# A nanobody against the helical face of an anti-sigma factor antagonist

A binder at this site had to cover greasy helical surface while accommodating the serines, histidines and charged side chains around it. Burying nonpolar groups is generally favorable, but polar groups stripped of water need new partners. The target was an anti-sigma factor antagonist from an Oscillospiraceae bacterium, and the binder was a 112-residue nanobody. All structures and outcomes described here were computed, and none was measured in an experiment.

Target sequence: MNSDSSVEIVTQGKTVTAYLKGEIDHHNAGALRQRIDEAVTHRQPEILSLDFAGVSFMDSSGIGLVMGRYRLIENTGCQFYITNLSPHAYKVMQLAGLEKIAMLKKRKDERK

Starting nanobody: EVQLVESGGGLVQAGGSLRLSCVASGIDIGRYAWAWYRQPPGNERDWVATIFDDETNGADSVKGRFTVSRDNAKNTLYLQMNSLEPEDTATYYCWDALHEIWGQGTLVTVSS

Numbering runs sequentially along each chain, without an antibody numbering scheme. Every substitution was made in the binder, and each candidate was compared with the reference, the best design up to that point.

In the starting model, binder Tyr37, Trp47, Thr50 and Trp95 gathered around the target's Leu95 and Ala96. The CDR1 and CDR2 loops lay along the target helix running from Ser60 to Arg71, while CDR3 reached the target's Asp59 and His88.

## CDR1 and CDR2 along the Ser60 helix

The first candidate, Arg31Gln + Ala35Trp, decreased predicted affinity. In the reference, Arg31 of CDR1 rested against target His26, and Ala35 only grazed target Leu95. The candidate could not be placed with confidence, so its new contacts were unknown. Tryptophan may have been too bulky for the alanine's space, but the two substitutions were not separated.

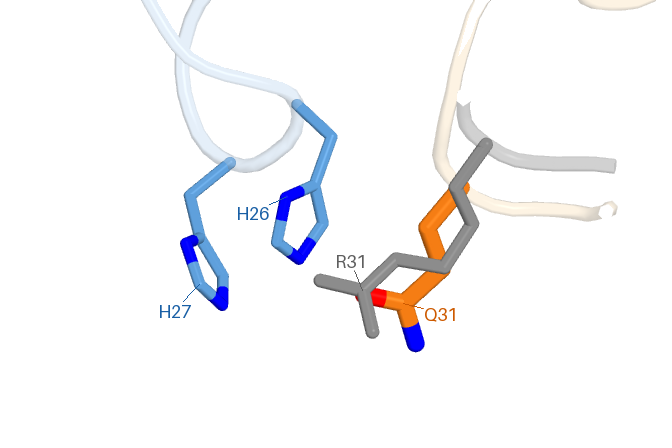
Arg31Gln near target His26 and His27, with the old side chain gray, the new one orange and target residues blue, as in all the close-ups. Here and below, any dashes link polar atoms that lie close in one sampled model; a bond that most other predictions lack is treated as absent in the text.

Predicted affinity also fell with Phe52Trp + Asn57Arg. Phe52 of CDR2 had lain over target Ser60, Ser61 and Gly64, where small residues leave room for a flat ring. Asn57 had brushed several target residues, including Arg71 and Lys100. No reliable binding geometry emerged. A larger ring might have fitted poorly, or the arginine might have been repelled by its positive neighbors.

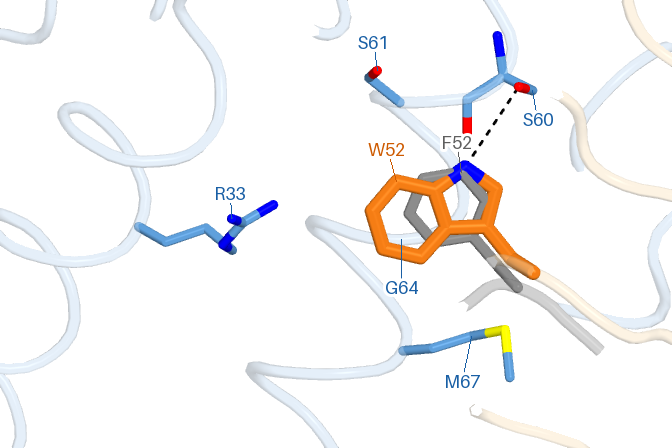
Phe52Trp with target Arg33, Ser60, Ser61, Gly64 and Met67.

Arg31Gly + Glu55Asp increased predicted affinity and became the reference. Gly31 gave up the arginine's packing on target His26, keeping only faint contact with it and Ser60. In CDR2, Glu55 had leaned on target Met67, whereas Asp55 lay against target Arg71 and formed a salt bridge with it. The shorter acid plausibly placed its charge better, although removing Arg31 could also have contributed.

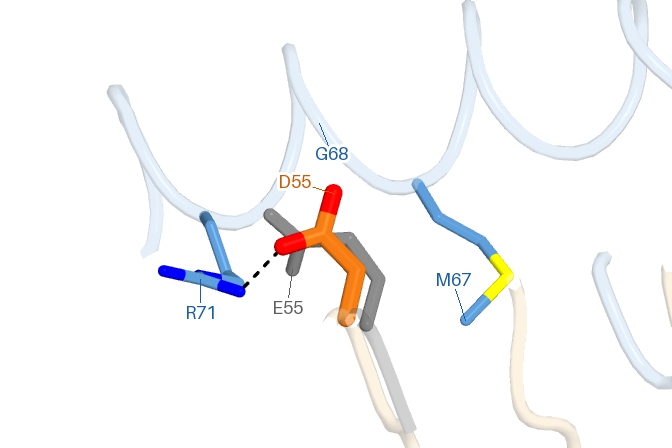
Glu55Asp with target Met67, Gly68 and Arg71.

With Ala33Asn + Asn57Val, predicted affinity decreased. Ala33 of CDR1 had packed on target Ile63 and hydrogen-bonded to Ser60 through its own backbone. Asn33 contacted both and bonded to the Ser60 backbone instead. Val57 settled against target Met67 and Tyr70, and binder Phe52 also reached Met67. The added contacts did not explain the loss, though crowding a polar amide against Ile63 might have carried a cost.

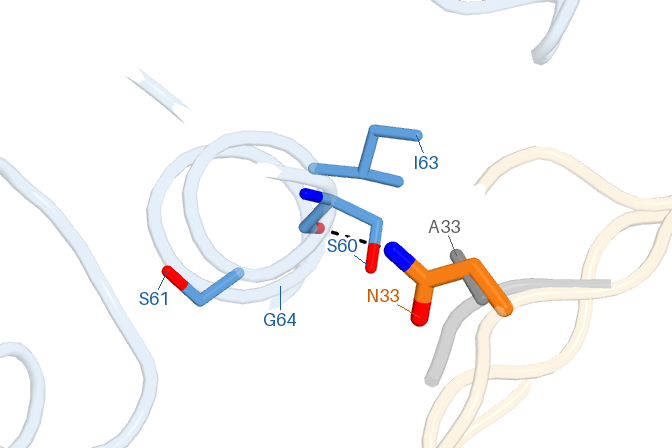
Ala33Asn with target Ser60, Ser61, Ile63 and Gly64.

Tyr32Phe + Phe52Asn brought a large decrease in predicted affinity, and the modelled complex was unreliable. Tyr32 had scarcely touched target Ser60, while Phe52 had covered target Ser61 and Gly64. Exchanging that ring for a small amide seemed the likelier cause, since it would leave the helix surface less covered, but neither substitution was tested alone.

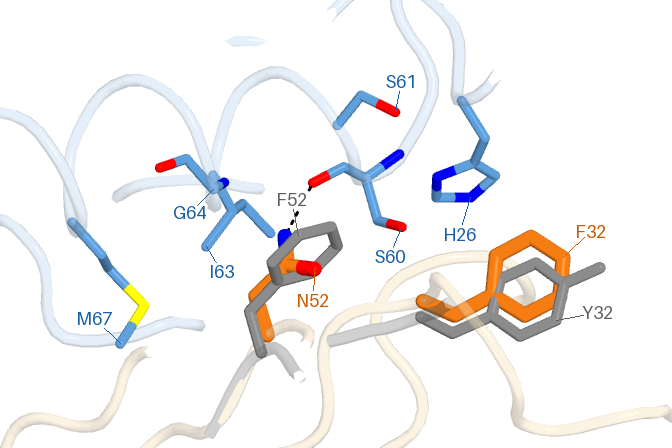
Phe52Asn and Tyr32Phe with target His26, Ser60, Ser61, Ile63, Gly64 and Met67.

## Loop supports and the CDR3 edge

For Ile51Met + Leu98Ile, predicted affinity dropped sharply. Ile51 of CDR2 had no consistent contact with the target, and binder Leu98 of CDR3 had packed against target Asp59. The candidate's position was too uncertain to interpret. Methionine might have disturbed the support beneath CDR2, or the branching of isoleucine close to the backbone might have altered CDR3.

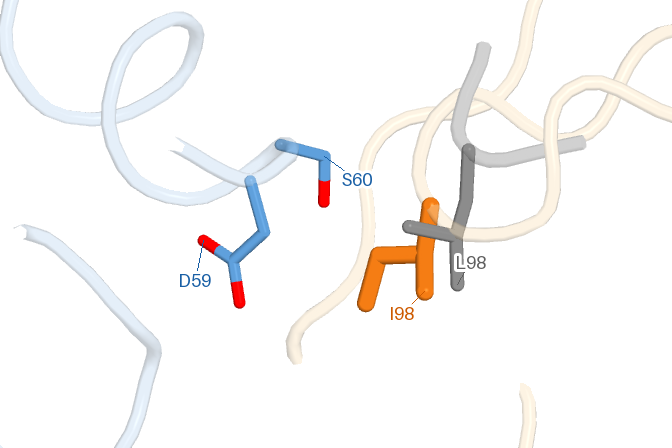
Leu98Ile with target Asp59 and Ser60.

Ile51Phe + Asn57Arg likewise decreased predicted affinity by a wide margin, again without a dependable model. Asn57 had been in light contact with target Met67 and Ile101, nonpolar neighbors for a charged replacement. Both candidates that altered Ile51 had fared badly, which was consistent with a structural role, although each carried a second substitution.

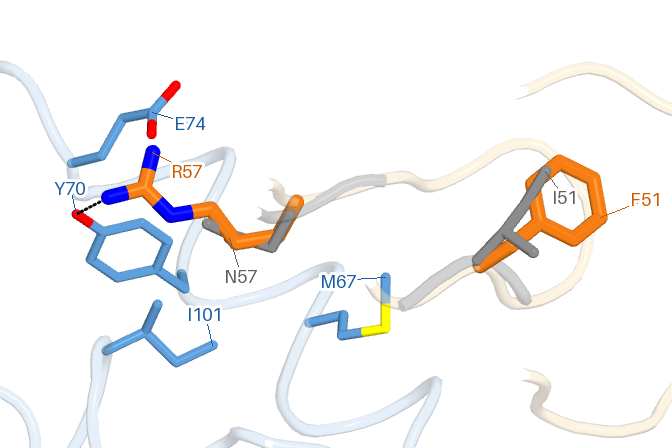
Asn57Arg and Ile51Phe with target Met67, Tyr70, Glu74 and Ile101.

The pair Gly31Lys + Thr56Ile lowered predicted affinity. Lys31 lost the glycine's faint contacts with target His26 and Ser60. Thr56 of CDR2 had skimmed target Met67 and Arg71, and Ile56 made a backbone hydrogen bond to Arg71. That bond did not require isoleucine, since threonine had made it in the starting model. The contacts left the cause unclear.

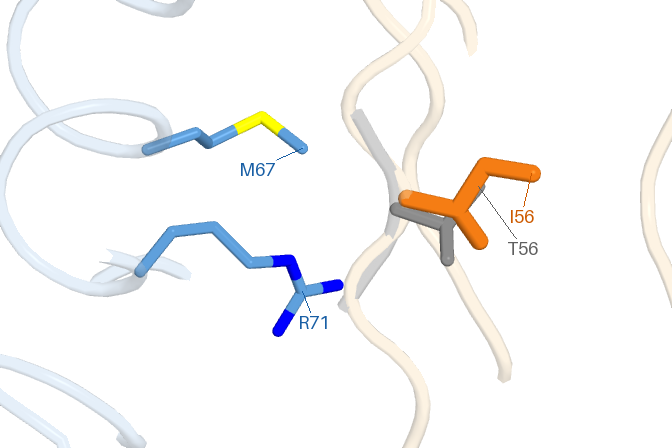
Thr56Ile with target Met67 and Arg71.

Glu100Pro, on its own, decreased predicted affinity. In this reference, Glu100 of CDR3 only grazed target His88 and Val92, and proline made no lasting contact. Even a light touch may have been useful here, or proline may have constrained the loop unfavorably.

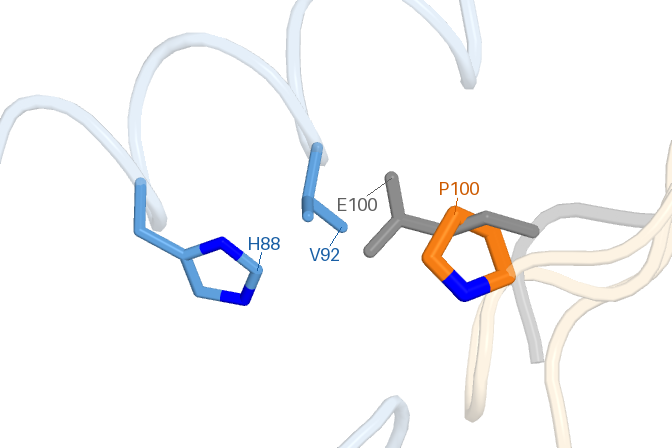
Glu100Pro with target His88 and Val92.

A steep decrease in predicted affinity followed Ala33Pro, for which no trustworthy arrangement was found. Alanine had offered a methyl group to target Ile63 and a backbone hydrogen bond to Ser60. Proline adds bulk, restricts the backbone and lacks an amide hydrogen, any of which could have upset this close approach.

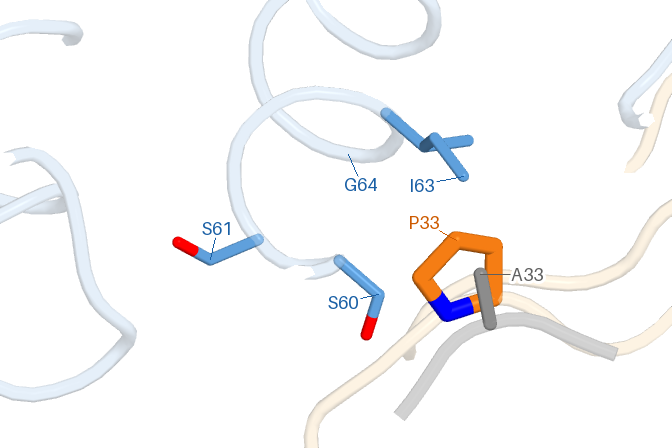
Ala33Pro laid onto the earlier design's pose, with target Ser60, Ser61, Ile63 and Gly64.

Glu100Asp reduced predicted affinity. The shorter acid traded light contact with target His88 and Val92 for a salt bridge to target Lys91, and binder Phe52 gained packing on target Ser60. An exposed salt bridge competes with water and may be worth little. Together with the proline result, this suggested that glutamate's reach toward His88 and Val92 mattered.

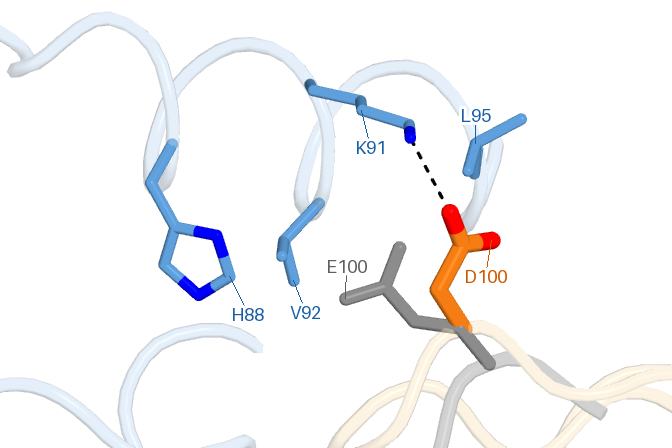
Glu100Asp with target His88, Lys91, Val92 and Leu95.

## The surfaces around target Ile101 and Asp59

Asn57Leu produced a large increase in predicted affinity and was carried forward. Where asparagine had only brushed target Met67 and Ile101, leucine packed against Ile101. Target Met67 meanwhile lost its packing with binder Thr50 and gained it with Asp55. Replacing an amide with a hydrocarbon of similar size probably suited this nonpolar patch. Valine had also packed nearby, but on Met67 and Tyr70, and its effect could not be separated from that of Ala33Asn.

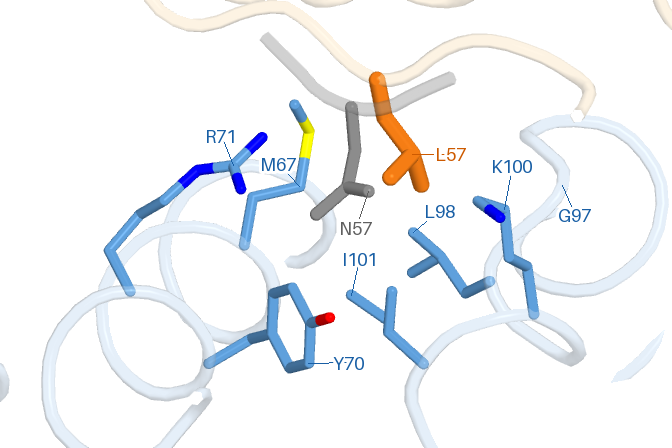
Asn57Leu with target Met67, Tyr70, Arg71, Gly97, Leu98, Lys100 and Ile101.

Leu98Glu raised predicted affinity further, giving a new reference. Like the leucine, Glu98 packed on target Asp59, but it also hydrogen-bonded to both the side chain and the backbone of target Ser60. This brought two negative charges close together. The hydrogen bonds apparently outweighed the repulsion, perhaps because the start of a helix exposes backbone amides that suit a carboxylate.

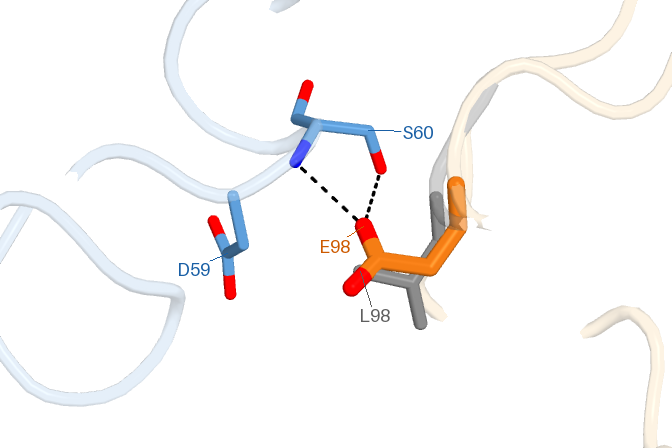
Leu98Glu with target Asp59 and Ser60.

Under Leu57Arg + Glu98Lys, predicted affinity decreased greatly. Leu57 had been packed against target Lys100 and Ile101, whereas Arg57 lay against Tyr70. Lys98 lost the bonds to target Ser60 and formed no stable contact, even with the oppositely charged Asp59. Two apparently useful interactions disappeared together, so their shares of the loss were unknown.

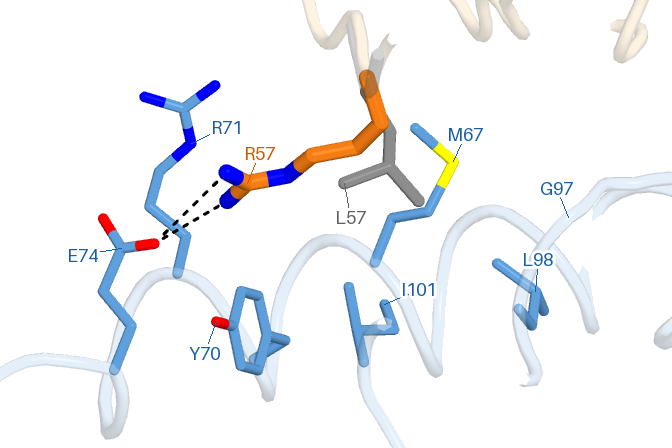
Leu57Arg with target Met67, Tyr70, Arg71, Glu74, Gly97, Leu98 and Ile101.

## CDR1 and the rim of the interface

Asp28Thr + His99Tyr increased predicted affinity, and both substitutions entered the reference. Neither position, in CDR1 and CDR3 respectively, held a persistent target contact before or after. Elsewhere, binder Phe52 gained packing on target Met67, and Ala33 lost its backbone bond to target Ser60. An indirect effect on loop shape was possible, but the contacts gave no clear explanation.

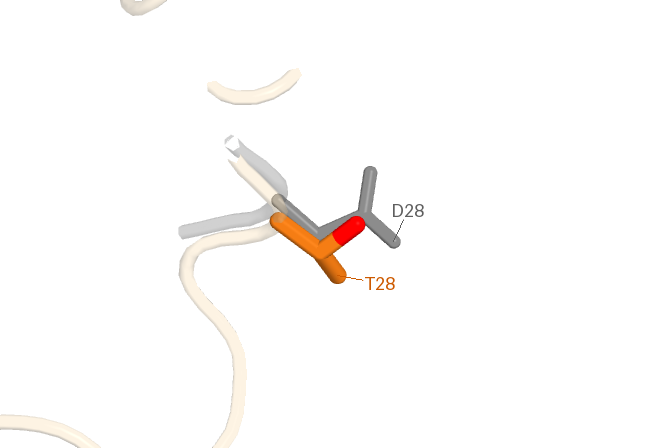
Asp28Thr, with no target residue close enough to be drawn.

Ala33Tyr cut predicted affinity severely. Alanine had packed on target Ile63, and tyrosine packed on both Ile63 and Ser60, so more contact again brought no benefit. Asparagine, proline and tyrosine are all larger than alanine, and every candidate carrying one here lost ground. Limited room against the helix was the simplest shared explanation.

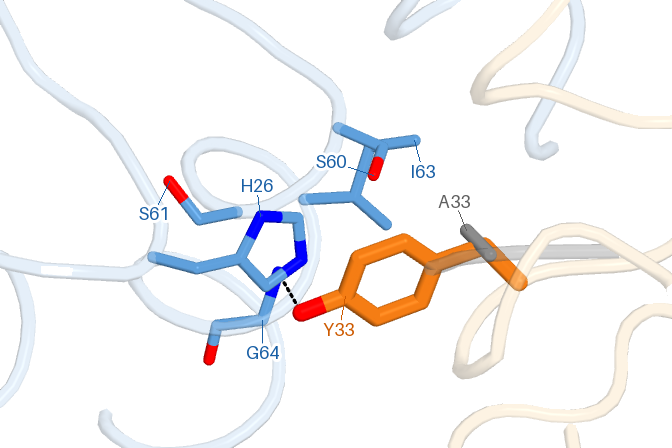
Ala33Tyr with target His26, Ser60, Ser61, Ile63 and Gly64.

Gly58Tyr left predicted affinity essentially unchanged, and the reference stood. Glycine and tyrosine at this CDR2 position both made only glancing contact with target Lys100. The ring seemed to be tolerated without finding a useful surface.

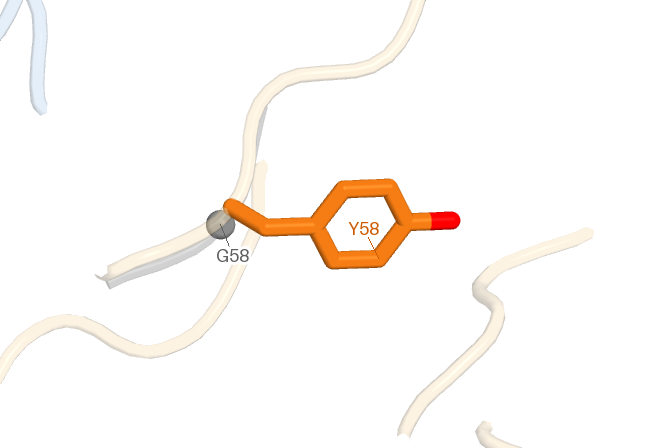
Gly58Tyr, with no target residue close enough to be drawn.

Tyr32His made no appreciable difference to predicted affinity and was not kept. Tyrosine had brushed target His26 and Ser60, and histidine brushed only Ser60. Binder Ala33 recovered its backbone bond to Ser60, Phe52 shifted its packing from target Met67 to Ser60, and Glu98 packed on target Asp59. Binder Asp55 lost packing on target Arg71. These gains and losses may have cancelled.

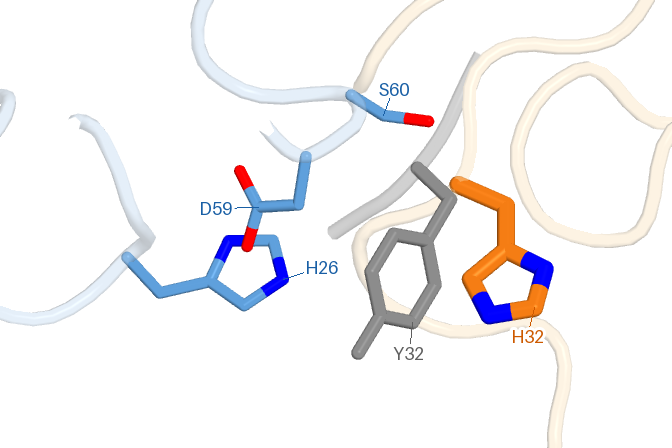
Tyr32His with target His26, Asp59 and Ser60.

Predicted affinity also held steady with Gly30Ser + Tyr32His, so the reference remained. Position 30 of CDR1 had no regular target contact as either residue, and His32 again just grazed target Ser60. The surrounding shifts resembled those with Tyr32His alone, except that Phe52 did not lose target Met67. The serine appeared to add little.

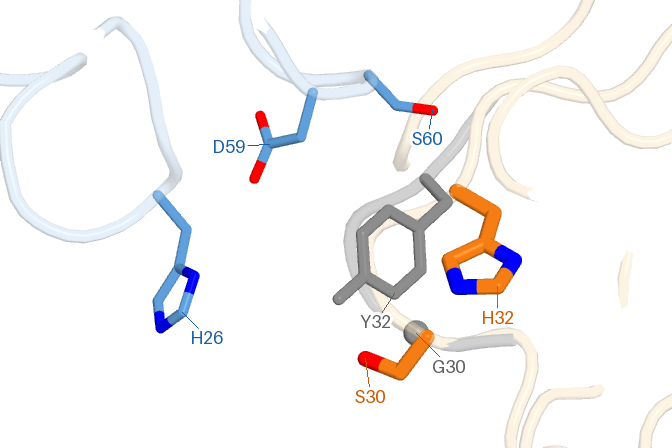
Tyr32His and Gly30Ser with target His26, Asp59 and Ser60.

## What the site asks of a binder

The best design carried Asp28Thr + Arg31Gly + Glu55Asp + Asn57Leu + Leu98Glu + His99Tyr. Its predicted affinity was far above that of the starting nanobody, and its interface was modelled with confidence.

Final nanobody: EVQLVESGGGLVQAGGSLRLSCVASGITIGGYAWAWYRQPPGNERDWVATIFDDDTLGADSVKGRFTVSRDNAKNTLYLQMNSLEPEDTATYYCWDAEYEIWGQGTLVTVSS

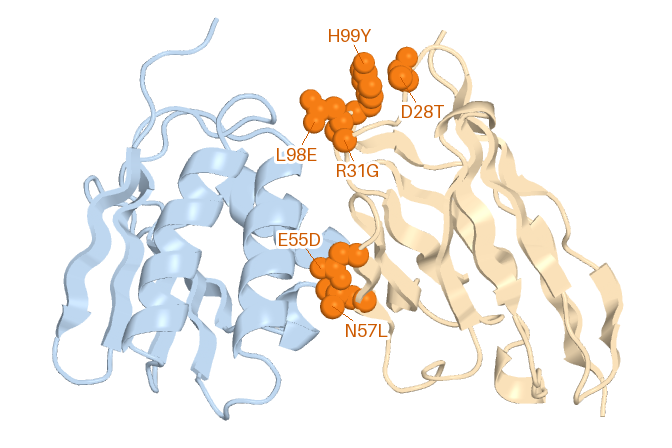
The whole final complex, with the target pale blue, the binder pale orange and side chains that differ from the start as orange spheres.

The modelled interface centered on target Leu95 and Ala96. Binder Tyr37, Trp47, Thr50 and Trp95 packed there, and the first three hydrogen-bonded to the target backbone. Binder Asp60 formed a salt bridge with target Lys100. These binder positions were never varied, so their importance was inferred from the structure alone.

The clearest preference in the predictions was for leucine at binder position 57, which in the final model lay against target Met67, Tyr70 and Ile101. The predictions also favored a small alanine at 33 against target Ile63, glutamate at 98 bonding to target Ser60, and glutamate at 100 reaching target His88 and Val92. With less certainty, because those substitutions came in pairs, they favored phenylalanine at 52 over target Gly64, aspartate at 55 beside target Arg71, and keeping Ile51. Gly31, Thr28 and Tyr99 belonged to improved candidates but had no individually established role.

The predictions argued against enlarging binder position 33 and against proline or a shorter acid at 100. Arginine at 57 and lysine at 98 appeared only in paired substitutions that decreased predicted affinity, while the changes tried at 30 and 58, and histidine at 32, offered little. Overall, they favored snug nonpolar packing on the helices and acids of the right length at the polar edges, over extra bulk or charge pairing for its own sake.